Designing a minibinder for a DUF721 domain protein

The target is a DUF721 domain-containing protein from Lewinellaceae.

Target sequence: MSKPPKNDPTALKDAFMKLLRNKRNEAGYFKARTKLVWEKFFGKHVADNTRDMMVRNRKLYVYVNNAPLRNQLMMVREGIRKRLNEEFGEEYLEEVVIK

Starting binder: DKELKIFNKILKSKDPGEIIYLIYKIFLEPLDSLDKKSKKLTFKFLKKIYKVFLKYSKGKISDKKFKRIVKKELKKFIKDYKKLKQ

The predicted pose of the binder on its target:
Amino acid sequence: MSKPPKNDPTALKDAFMKLLRNKRNEAGYFKARTKLVWEKFFGKHVADNTRDMMVRNRKLYVYVNNAPLRNQLMMVREGIRKRLNEEFGEEYLEEVVIK
Amino acid sequence: DKELKIFNKILKSKDPGEIIYLIYKIFLEPLDSLDKKSKKLTFKFLKKIYKVFLKYSKGKISDKKFKRIVKKELKKFIKDYKKLKQ
């Protein structure tokens, strides 16, 4: 359905989500969701040392300021992937890359 | 004010995906729980955003134009919302 339904909030919500999930928008959608839960899931120390995050081709790139933390996060990449995909309710992330 | 901080986060964002997700989460998700007047105002705003988002998703408008139009509509909504809550 390409037009917004008149006076139907549920149909508008569904139509919005369909657009969010299209190829052009999806990476930005999951990046935003990741950023919203990052500190809660992995702690303040991790969040304070995360310089940036990017999502591309179903991969999450996490840029870290601290070399010991980078090494620690590299060792638990699969745990990070699983935890975030659990939150998403689907296996969206195929890989987590720590830089 | 918590609501104003969230609106400002959307206005400052450079990422179309972040802008749309925040609009979805903040305005669409709670829409059914709003009082009648707030619901009507918010629904009118969301219909306008959907039309712009549809064009953007089809590649018919640029990231820059999409951000500009959505932020303009959000500023109009904020003005009307503040009047409603007085």
């Amino acid at each position: 359905m390409s037009k917004p339904p008149k006076n139907d909030p549920t149909a508008l919500k569904d139509a919005f989500m369909k657009l969010l999930r299209n190829k052009r928008n999806e990476a930005g959608y999951f990046k935003a969701r990741t950023k919203l839960v990052w500190e809660k899931f992995f702690g303040k120390h991790v969040a304070d040392n995360t310089r940036d995050m990017m999502v591309r081709n179903r991969k999450l790139y996490v840029y870290v300021n601290n070399a010991p933390l980078r090494n620690q996060l590299m060792m638990v990449r699969e745990g990070i992937r699983k935890r975030l995909n659990e939150e998403f309710g689907e296996e969206y992330l195929e890989e987590v890359v720590i830089k | 004010d918590k609501e104003l901080k969230i609106f400002n986060k959307i206005l400052k964002s450079k990422d179309p995906g972040e802008i749309i997700y925040l609009i979805y989460k903040i305005f669409l998700e709670p829409l059914d729980s709003l009082d009648k007047k707030s619901k009507k105002l918010t629904f009118k705003f969301l219909k306008k955003i959907y039309k712009v988002f549809l064009k953007y998703s089809k590649g018919k408008i640029s990231d820059k134009k999409f951000k500009r139009i959505v932020k303009k509509e959000l500023k109009k909504f904020i003005k009307d919302y503040k009047k409603l809550k007085q």

Every structure and binding effect here is a computational model's best guess, and none has been measured.

Round 1. Q: Is Y56W predicted to make the binder–target association less stable? A: Yes, modelled stability drops. Tyr56, in the binder's third helix, makes a backbone hydrogen bond with the target's Arg24. Tryptophan rests against target Asn25 instead, and the neighbouring binder Ser57 loses its hydrogen bond to that asparagine. The larger ring seems to disturb this polar patch, so the starting design remains the running best.

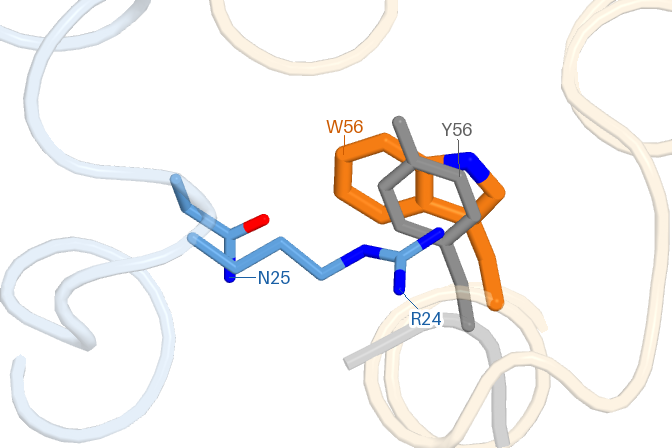
Y56W beside target Arg24 and Asn25, with the old side chain in gray, the new one in orange and target residues in blue. Here and below, any dashes link polar atoms that lie close in one sampled model; the description keeps to bonds found in a majority of the models.

Round 2. Q: Would the F53L variant be expected to bind better or worse than the running best? A: Worse, by the prediction. The binder's Phe53, also in helix 3, lies against target Phe16, Leu19, Leu20 and Asn25. Leucine reaches only Phe16 and Leu19, and binder Tyr24 loses touch with target Lys13 and Phe16. Despite some new contacts elsewhere, the smaller side chain probably covers too little of this largely nonpolar surface. Phe53 stays.

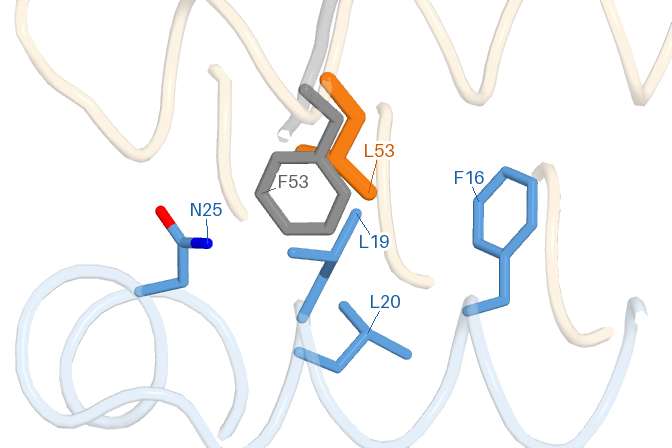
F53L with target Phe16, Leu19, Leu20 and Asn25.

Round 3. Q: Can you tell me whether D15A is predicted to bind less or more avidly than the running best? A: More avidly, in the model. Asp15, in the binder loop before helix 2, forms a salt bridge with target Lys31, whereas alanine makes no lasting contact. Binder Glu18 now settles against target Gly28 and Lys31, though some packing is lost elsewhere. Removing the aspartate may let this end of the helix sit more comfortably. D15A is carried forward.

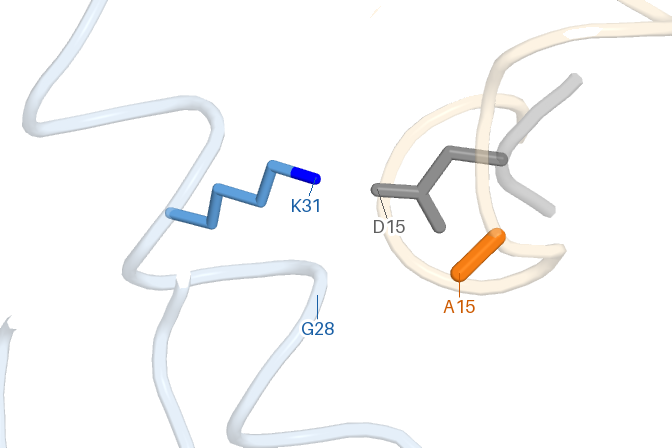
D15A near target Gly28 and Lys31.

Round 4. Q: Would the E18D variant be expected to bind more weakly than the running best, or more strongly? A: Much more weakly, most likely. From helix 2, binder Glu18 touches target Gly28, Lys31 and Ala32 and forms salt bridges with Lys31 and Lys35. Aspartate keeps only the Lys31 bridge and the Ala32 contact. The charge is the same but the side chain is a carbon shorter, which suggests that reach matters. Glu18 stays.

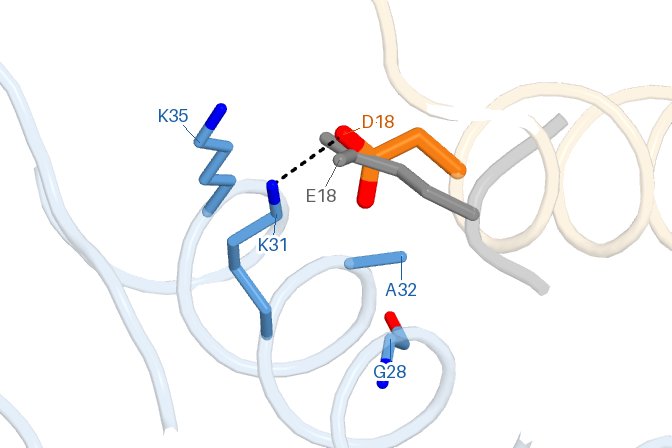
E18D with target Gly28, Lys31, Ala32 and Lys35.

Round 5. Q: Do E18R, D32E, Y50F and S57A together make the modelled association less stable? A: Yes, predicted stability falls sharply. The model cannot place this variant reliably. Arginine puts a positive charge where binder Glu18 pairs with target lysines, and alanine cannot replace Ser57's hydrogen bond to target Asn25. Binder Tyr50, which spans the target's Pro4, Leu12, Ala15, Phe16 and Leu19, loses its hydroxyl, while the lightly engaged Asp32 is lengthened. The charge reversal is a plausible culprit, but it is not isolated. All four swaps are dropped.

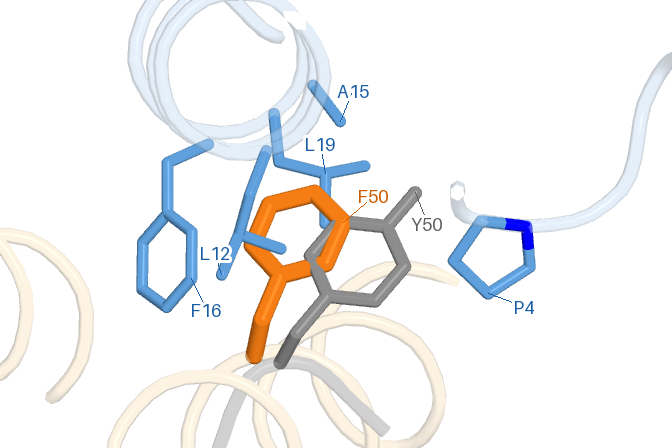
Y50F, laid onto the earlier design's pose, with target Pro4, Leu12, Ala15, Phe16 and Leu19.

Round 6. Q: Is the S57N variant predicted to bind better or worse than the running best? A: Worse, as modelled. Serine and asparagine at this helix 3 position both hydrogen-bond to target Asn25. Elsewhere, binder Lys51 gains contact with target Pro4, but binder Glu18 and Lys47 lose, respectively, a salt bridge to target Lys35 and packing against Lys6. The local contacts do not explain the decline. The swap is set aside.

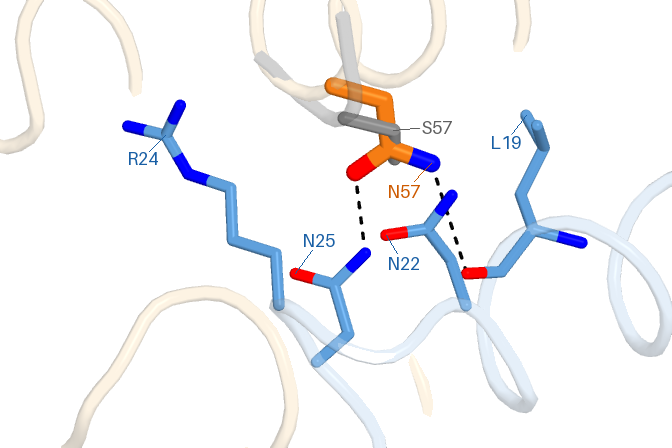
S57N with target Leu19, Asn22, Arg24 and Asn25.

Round 7. Q: Does the model have L31V binding less or more avidly than the running best? A: About equally avidly, it predicts. Binder Leu31, in helix 2, rests on target Pro9, and valine does too, with minor rearrangements nearby. Either nonpolar side chain appears adequate. With nothing gained, Leu31 stays.

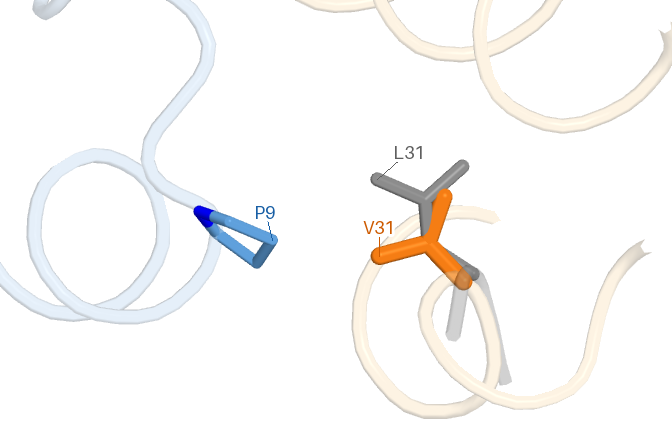
L31V beside target Pro9.

Round 8. Q: Would Y21D be expected to weaken binding or strengthen it? A: Weaken it greatly, most likely. The binder's Tyr21 extends from helix 2 across target Leu20, Tyr29, Ala32, Arg33 and Leu36. With aspartate, the model finds no convincing way to dock the binder. A short, charged group is presumably a poor substitute for a broad ring on this mostly nonpolar patch. Tyr21 stays.

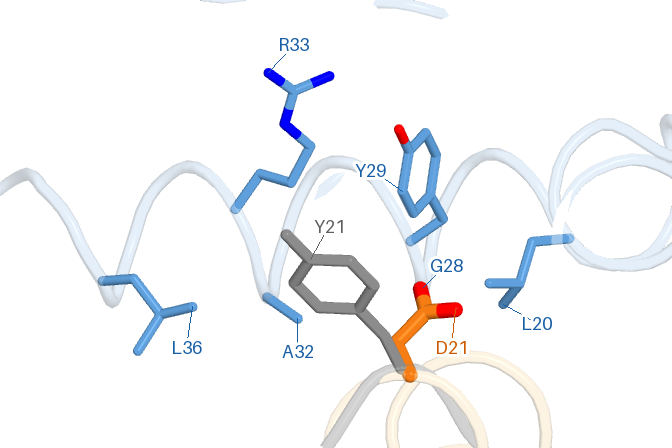
Y21D, laid onto the earlier design's pose, with target Leu20, Tyr29, Ala32, Arg33 and Leu36.

Round 9. Q: Is E18L predicted to destabilize the association? A: Yes, the modelled complex is far less stable. Of binder Glu18's contacts, leucine keeps only target Ala32, giving up Gly28 and the salt bridges to Lys31 and Lys35. Read alongside E18D, this suggests that the position needs both length and negative charge. The swap is discarded.

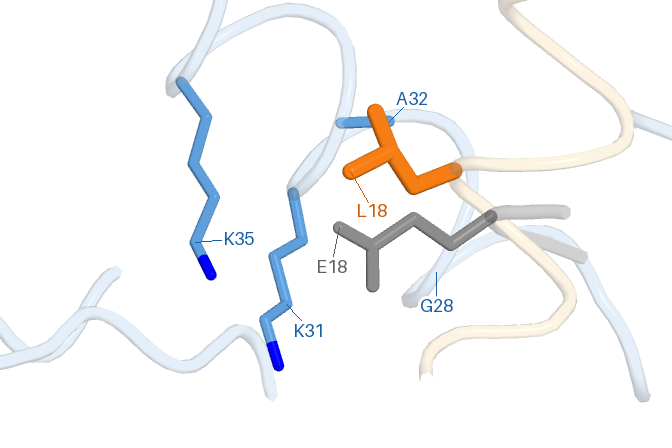
E18L with target Gly28, Lys31, Ala32 and Lys35.

Round 10. Q: Would the G17V variant be expected to bind better or worse than the running best? A: Better, by the prediction. Gly17, in the binder's helix 2, only grazes the target, whereas valine nestles against target Asn25, Gly28 and Tyr29. It probably fills space that glycine leaves empty. Next door, binder Glu18 lets go of target Gly28 and Lys31 but keeps its salt bridge to Lys35 and now packs against it. G17V joins D15A in the running best.

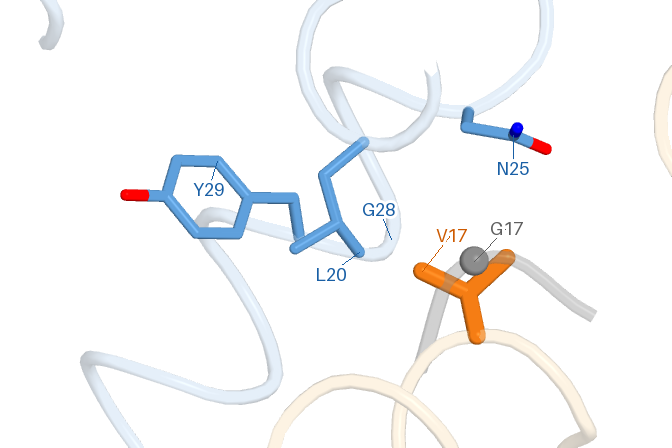
G17V with target Leu20, Asn25, Gly28 and Tyr29.

Round 11. Q: With Val17 in place, is S57N predicted to bind less or more avidly than the running best? A: About equally avidly, in the model. Binder Asn57 keeps serine's hydrogen bond to target Asn25 and adds one to Asn22, plus a backbone hydrogen bond with Arg24. Binder Asp32 slips off target Pro9. The new bonds bring no clear gain, perhaps because these polar groups can bond to water just as well. Ser57 remains.

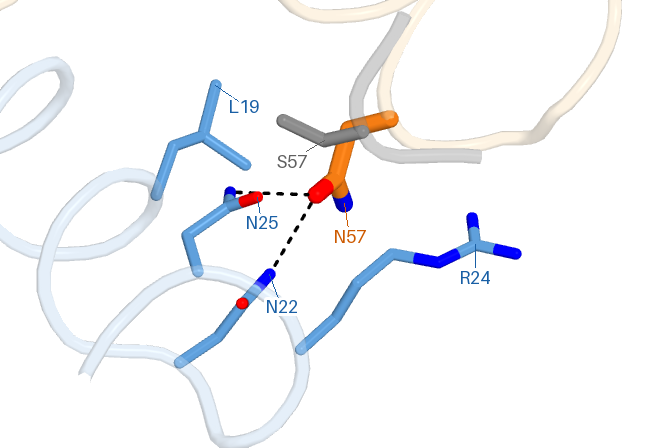
S57N among target Leu19, Asn22, Arg24 and Asn25.

Round 12. Q: Would the L46K variant be expected to bind more weakly or more strongly? A: Far more weakly, most likely. Binder Leu46, in helix 3, only brushes target Leu12 and Phe16. Lysine packs against Leu12, while binder Glu18 and Asp32 lose packing on target Lys35 and Pro9. These shifts hardly explain so large a drop. A charge may be costly beside the nonpolar patch, or leucine may help hold the binder's helices together. Leu46 stays.

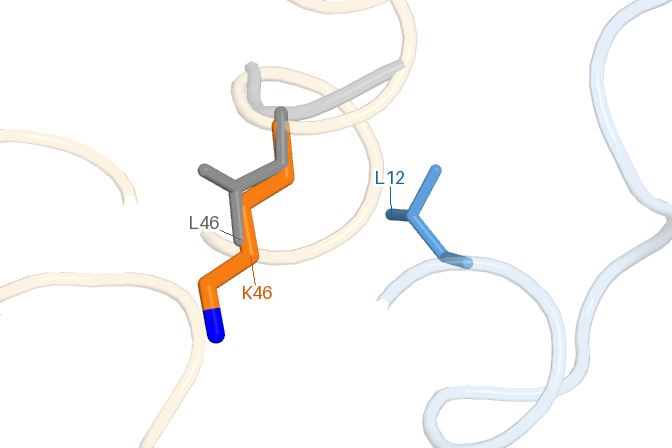
L46K beside target Leu12.

Round 13. Q: Do Y21W, F43R, I49M and S57V together make the predicted association less stable? A: Yes, much less stable in the model. Binder Trp21 gains target Leu20 but loses Leu36. In helix 3, binder Phe43 covers target Lys6 through Pro9 as well as Leu12, whereas arginine engages only Asn7. Binder Met49 loosens isoleucine's contact with target Phe16, and Val57 trades the Asn25 hydrogen bond for Leu19 packing and a backbone bond with Arg24. Thinner nonpolar packing may be responsible, but no single swap can be blamed. None is kept.

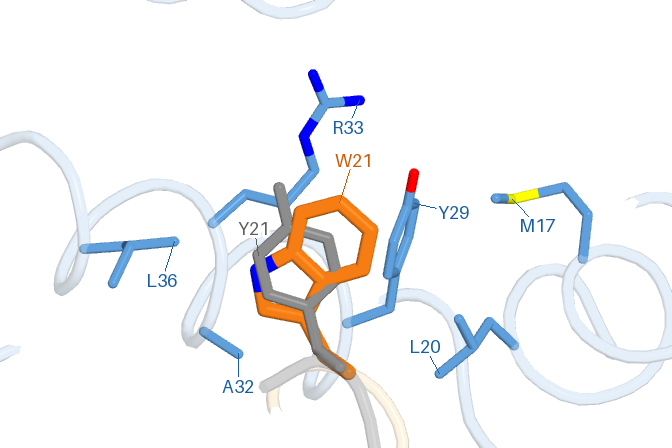
Y21W with target Met17, Leu20, Tyr29, Ala32, Arg33 and Leu36.

Round 14. Q: Is a variant with E18V, Y21L, E29K and I49L predicted to bind better or worse than the running best? A: Far worse, as modelled. Binder Val18 loses the salt bridge to target Lys35, and Leu21 gains target Leu20 but gives up Ala32 and Leu36. Binder Leu49 no longer holds target Phe16, while Lys29, like the glutamate before it, only skims target Lys13. The changes at 18 and 21 echo earlier losses, though their shares are unknown. The set is dropped.

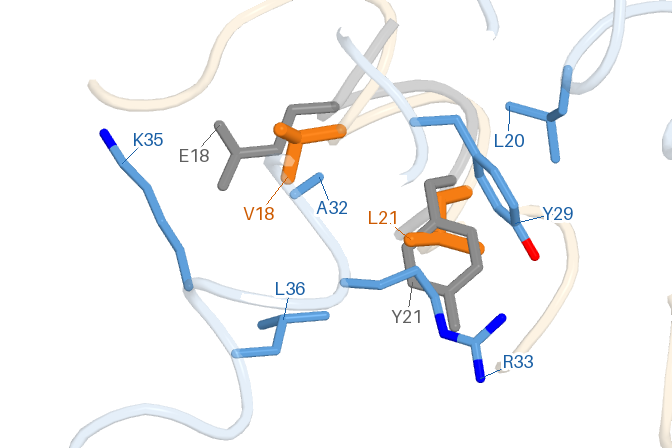
Y21L and E18V with target Leu20, Tyr29, Ala32, Arg33, Lys35 and Leu36.

Round 15. Q: On the current design, is Y56W expected to bind less or more avidly than the running best? A: About equally avidly, the model says. Binder Tyr56 now has no persistent target contact. Tryptophan leans on target Arg24 and makes a backbone hydrogen bond with it, and binder Ser57 keeps its bond to target Asn25. That may be why the penalty of round 1 is absent. With no benefit either, Tyr56 stays.

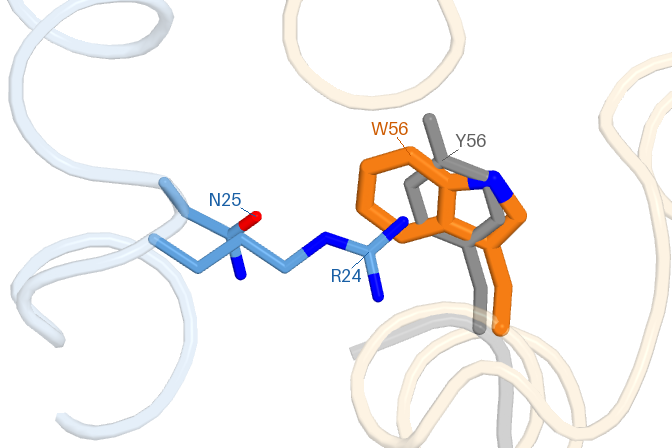
Y56W near target Arg24 and Asn25.

Round 16. Q: Would E18Q, Y24E, K39E and S57I together be expected to weaken binding or strengthen it? A: Weaken it severely, most likely. No dependable bound arrangement emerges. Glutamine removes the charge that pairs binder Glu18 with target Lys35. Glutamate replaces the binder's Tyr24 ring, which lies on target Lys13, Phe16 and Met17, and also Lys39, which scarcely reaches target Pro9. Isoleucine lacks the hydroxyl of binder Ser57. Several of these could hurt, and none is carried forward.

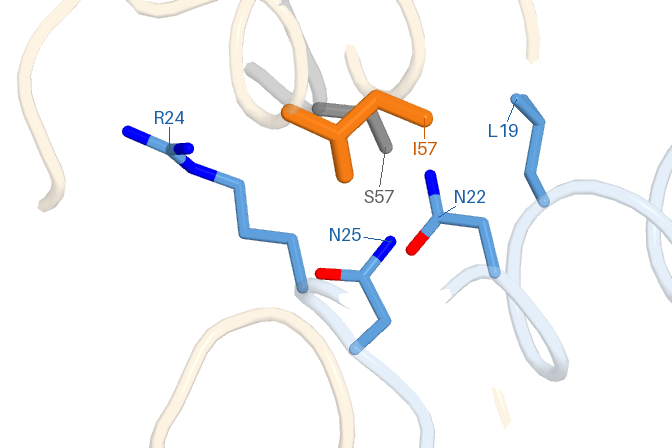
S57I, laid onto the earlier design's pose, with target Leu19, Asn22, Arg24 and Asn25.

Round 17. Q: Are L28V, L46Q, L54R and S57L together predicted to destabilize the association? A: Yes, modelled stability drops steeply. Again, the binder's placement is uncertain. Valine shortens binder Leu28, which sits on target Leu12, Lys13 and Phe16. Polar side chains replace binder Leu46, near target Leu12, and Leu54, which touches target Ser2 and Leu19, while binder position 57 loses its polar group. Eroding the nonpolar face is a likely cause, though the effects cannot be separated. The running best is unchanged.

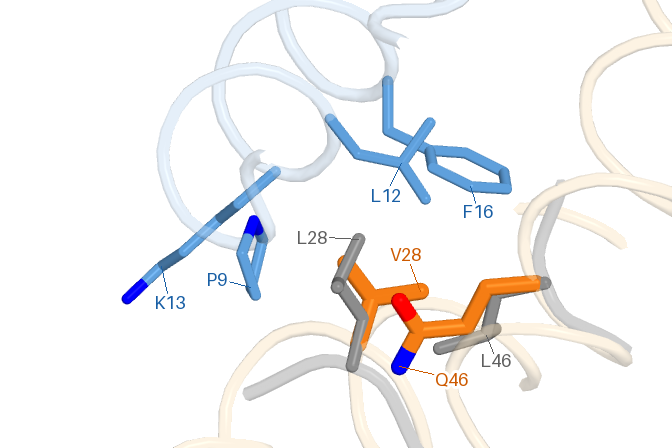
L28V and L46Q with target Pro9, Leu12, Lys13 and Phe16.

Round 18. Q: Would a variant with F7K, A15D, K47V and S57N be expected to bind better or worse than the running best? A: Better, by the prediction. Binder position 7, in helix 1, makes no steady target contact before or after, and the restored Asp15 does not regain its salt bridge. Binder Lys47 touches target Pro4, whereas valine only grazes Leu12. Binder Asn57 again bonds with target Asn22, Arg24 and Asn25, but that swap alone was neutral in round 11. The contacts leave the gain unexplained. All four swaps are carried forward, undoing D15A.

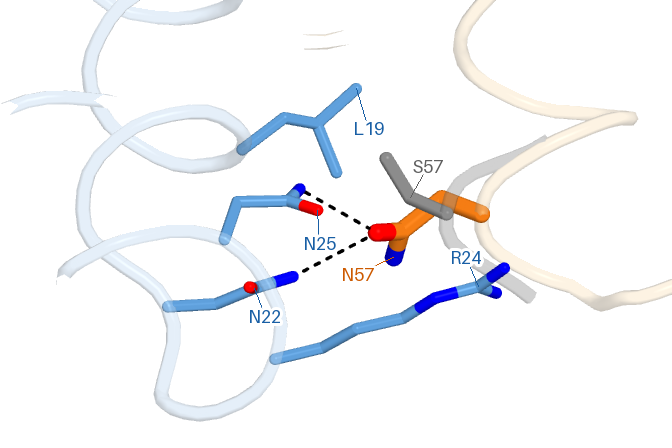
S57N surrounded by target Leu19, Asn22, Arg24 and Asn25.

Round 19. Q: Is a variant with L28M, F43W, Y50E and F53L predicted to bind less or more avidly than the running best? A: Much less avidly, in the model. Binder Met28 and Trp43 keep their predecessors' contacts. Binder Glu50 holds target Leu12 and Phe16 but loses Pro4, Ala15 and Leu19, while Leu53 keeps only target Leu19. Binder Asn57 also loses its bond to target Asn22. The missing rings are likely contributors, especially as F53L hurt on its own in round 2. The set is discarded.

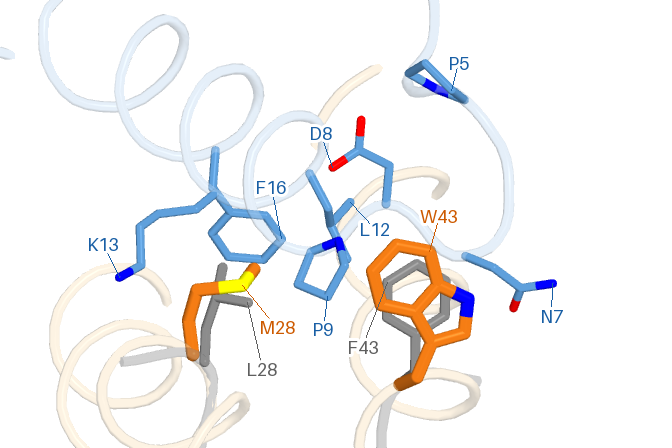
F43W and L28M with target Pro5, Asn7, Asp8, Pro9, Leu12, Lys13 and Phe16.

The best design overall comes from round 18 and differs from the start by F7K, G17V, K47V and S57N. It is predicted to bind far better than the starting design, with a confidently modelled interface.

Final binder: DKELKIKNKILKSKDPVEIIYLIYKIFLEPLDSLDKKSKKLTFKFLVKIYKVFLKYNKGKISDKKFKRIVKKELKKFIKDYKKLKQ

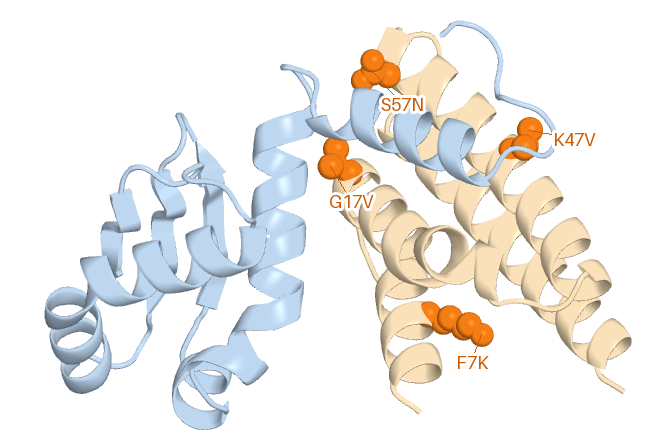
The whole final complex, with the target in pale blue, the binder in pale orange and the side chains that differ from the start as orange spheres.

What does this target want? The predictions favor a broad nonpolar face built from binder helices 2 and 3. Binder Ile20, Tyr24, Leu28, Ile49, Tyr50, Phe53 and Leu54 cover the target helix bearing Leu12, Phe16, Leu19 and Leu20, while binder Phe43 and either leucine or valine at 31 meet target Pro9. Single swaps support aromatic rings at binder positions 21 and 53, and leucine over lysine at 46. The case for the rings at 24, 43 and 50 rests on contacts and combined swaps.

Against the target stretch from Asn25 to Leu36, the predictions favor valine over glycine at binder position 17, tyrosine at 21, and a glutamate at 18 that reaches target Lys35. At binder position 57, serine or asparagine can hydrogen-bond to target Asn25, with the preference depending on the rest of the design. The changes to avoid are shortening or neutralizing binder Glu18, shrinking the central rings and putting charges into the nonpolar face.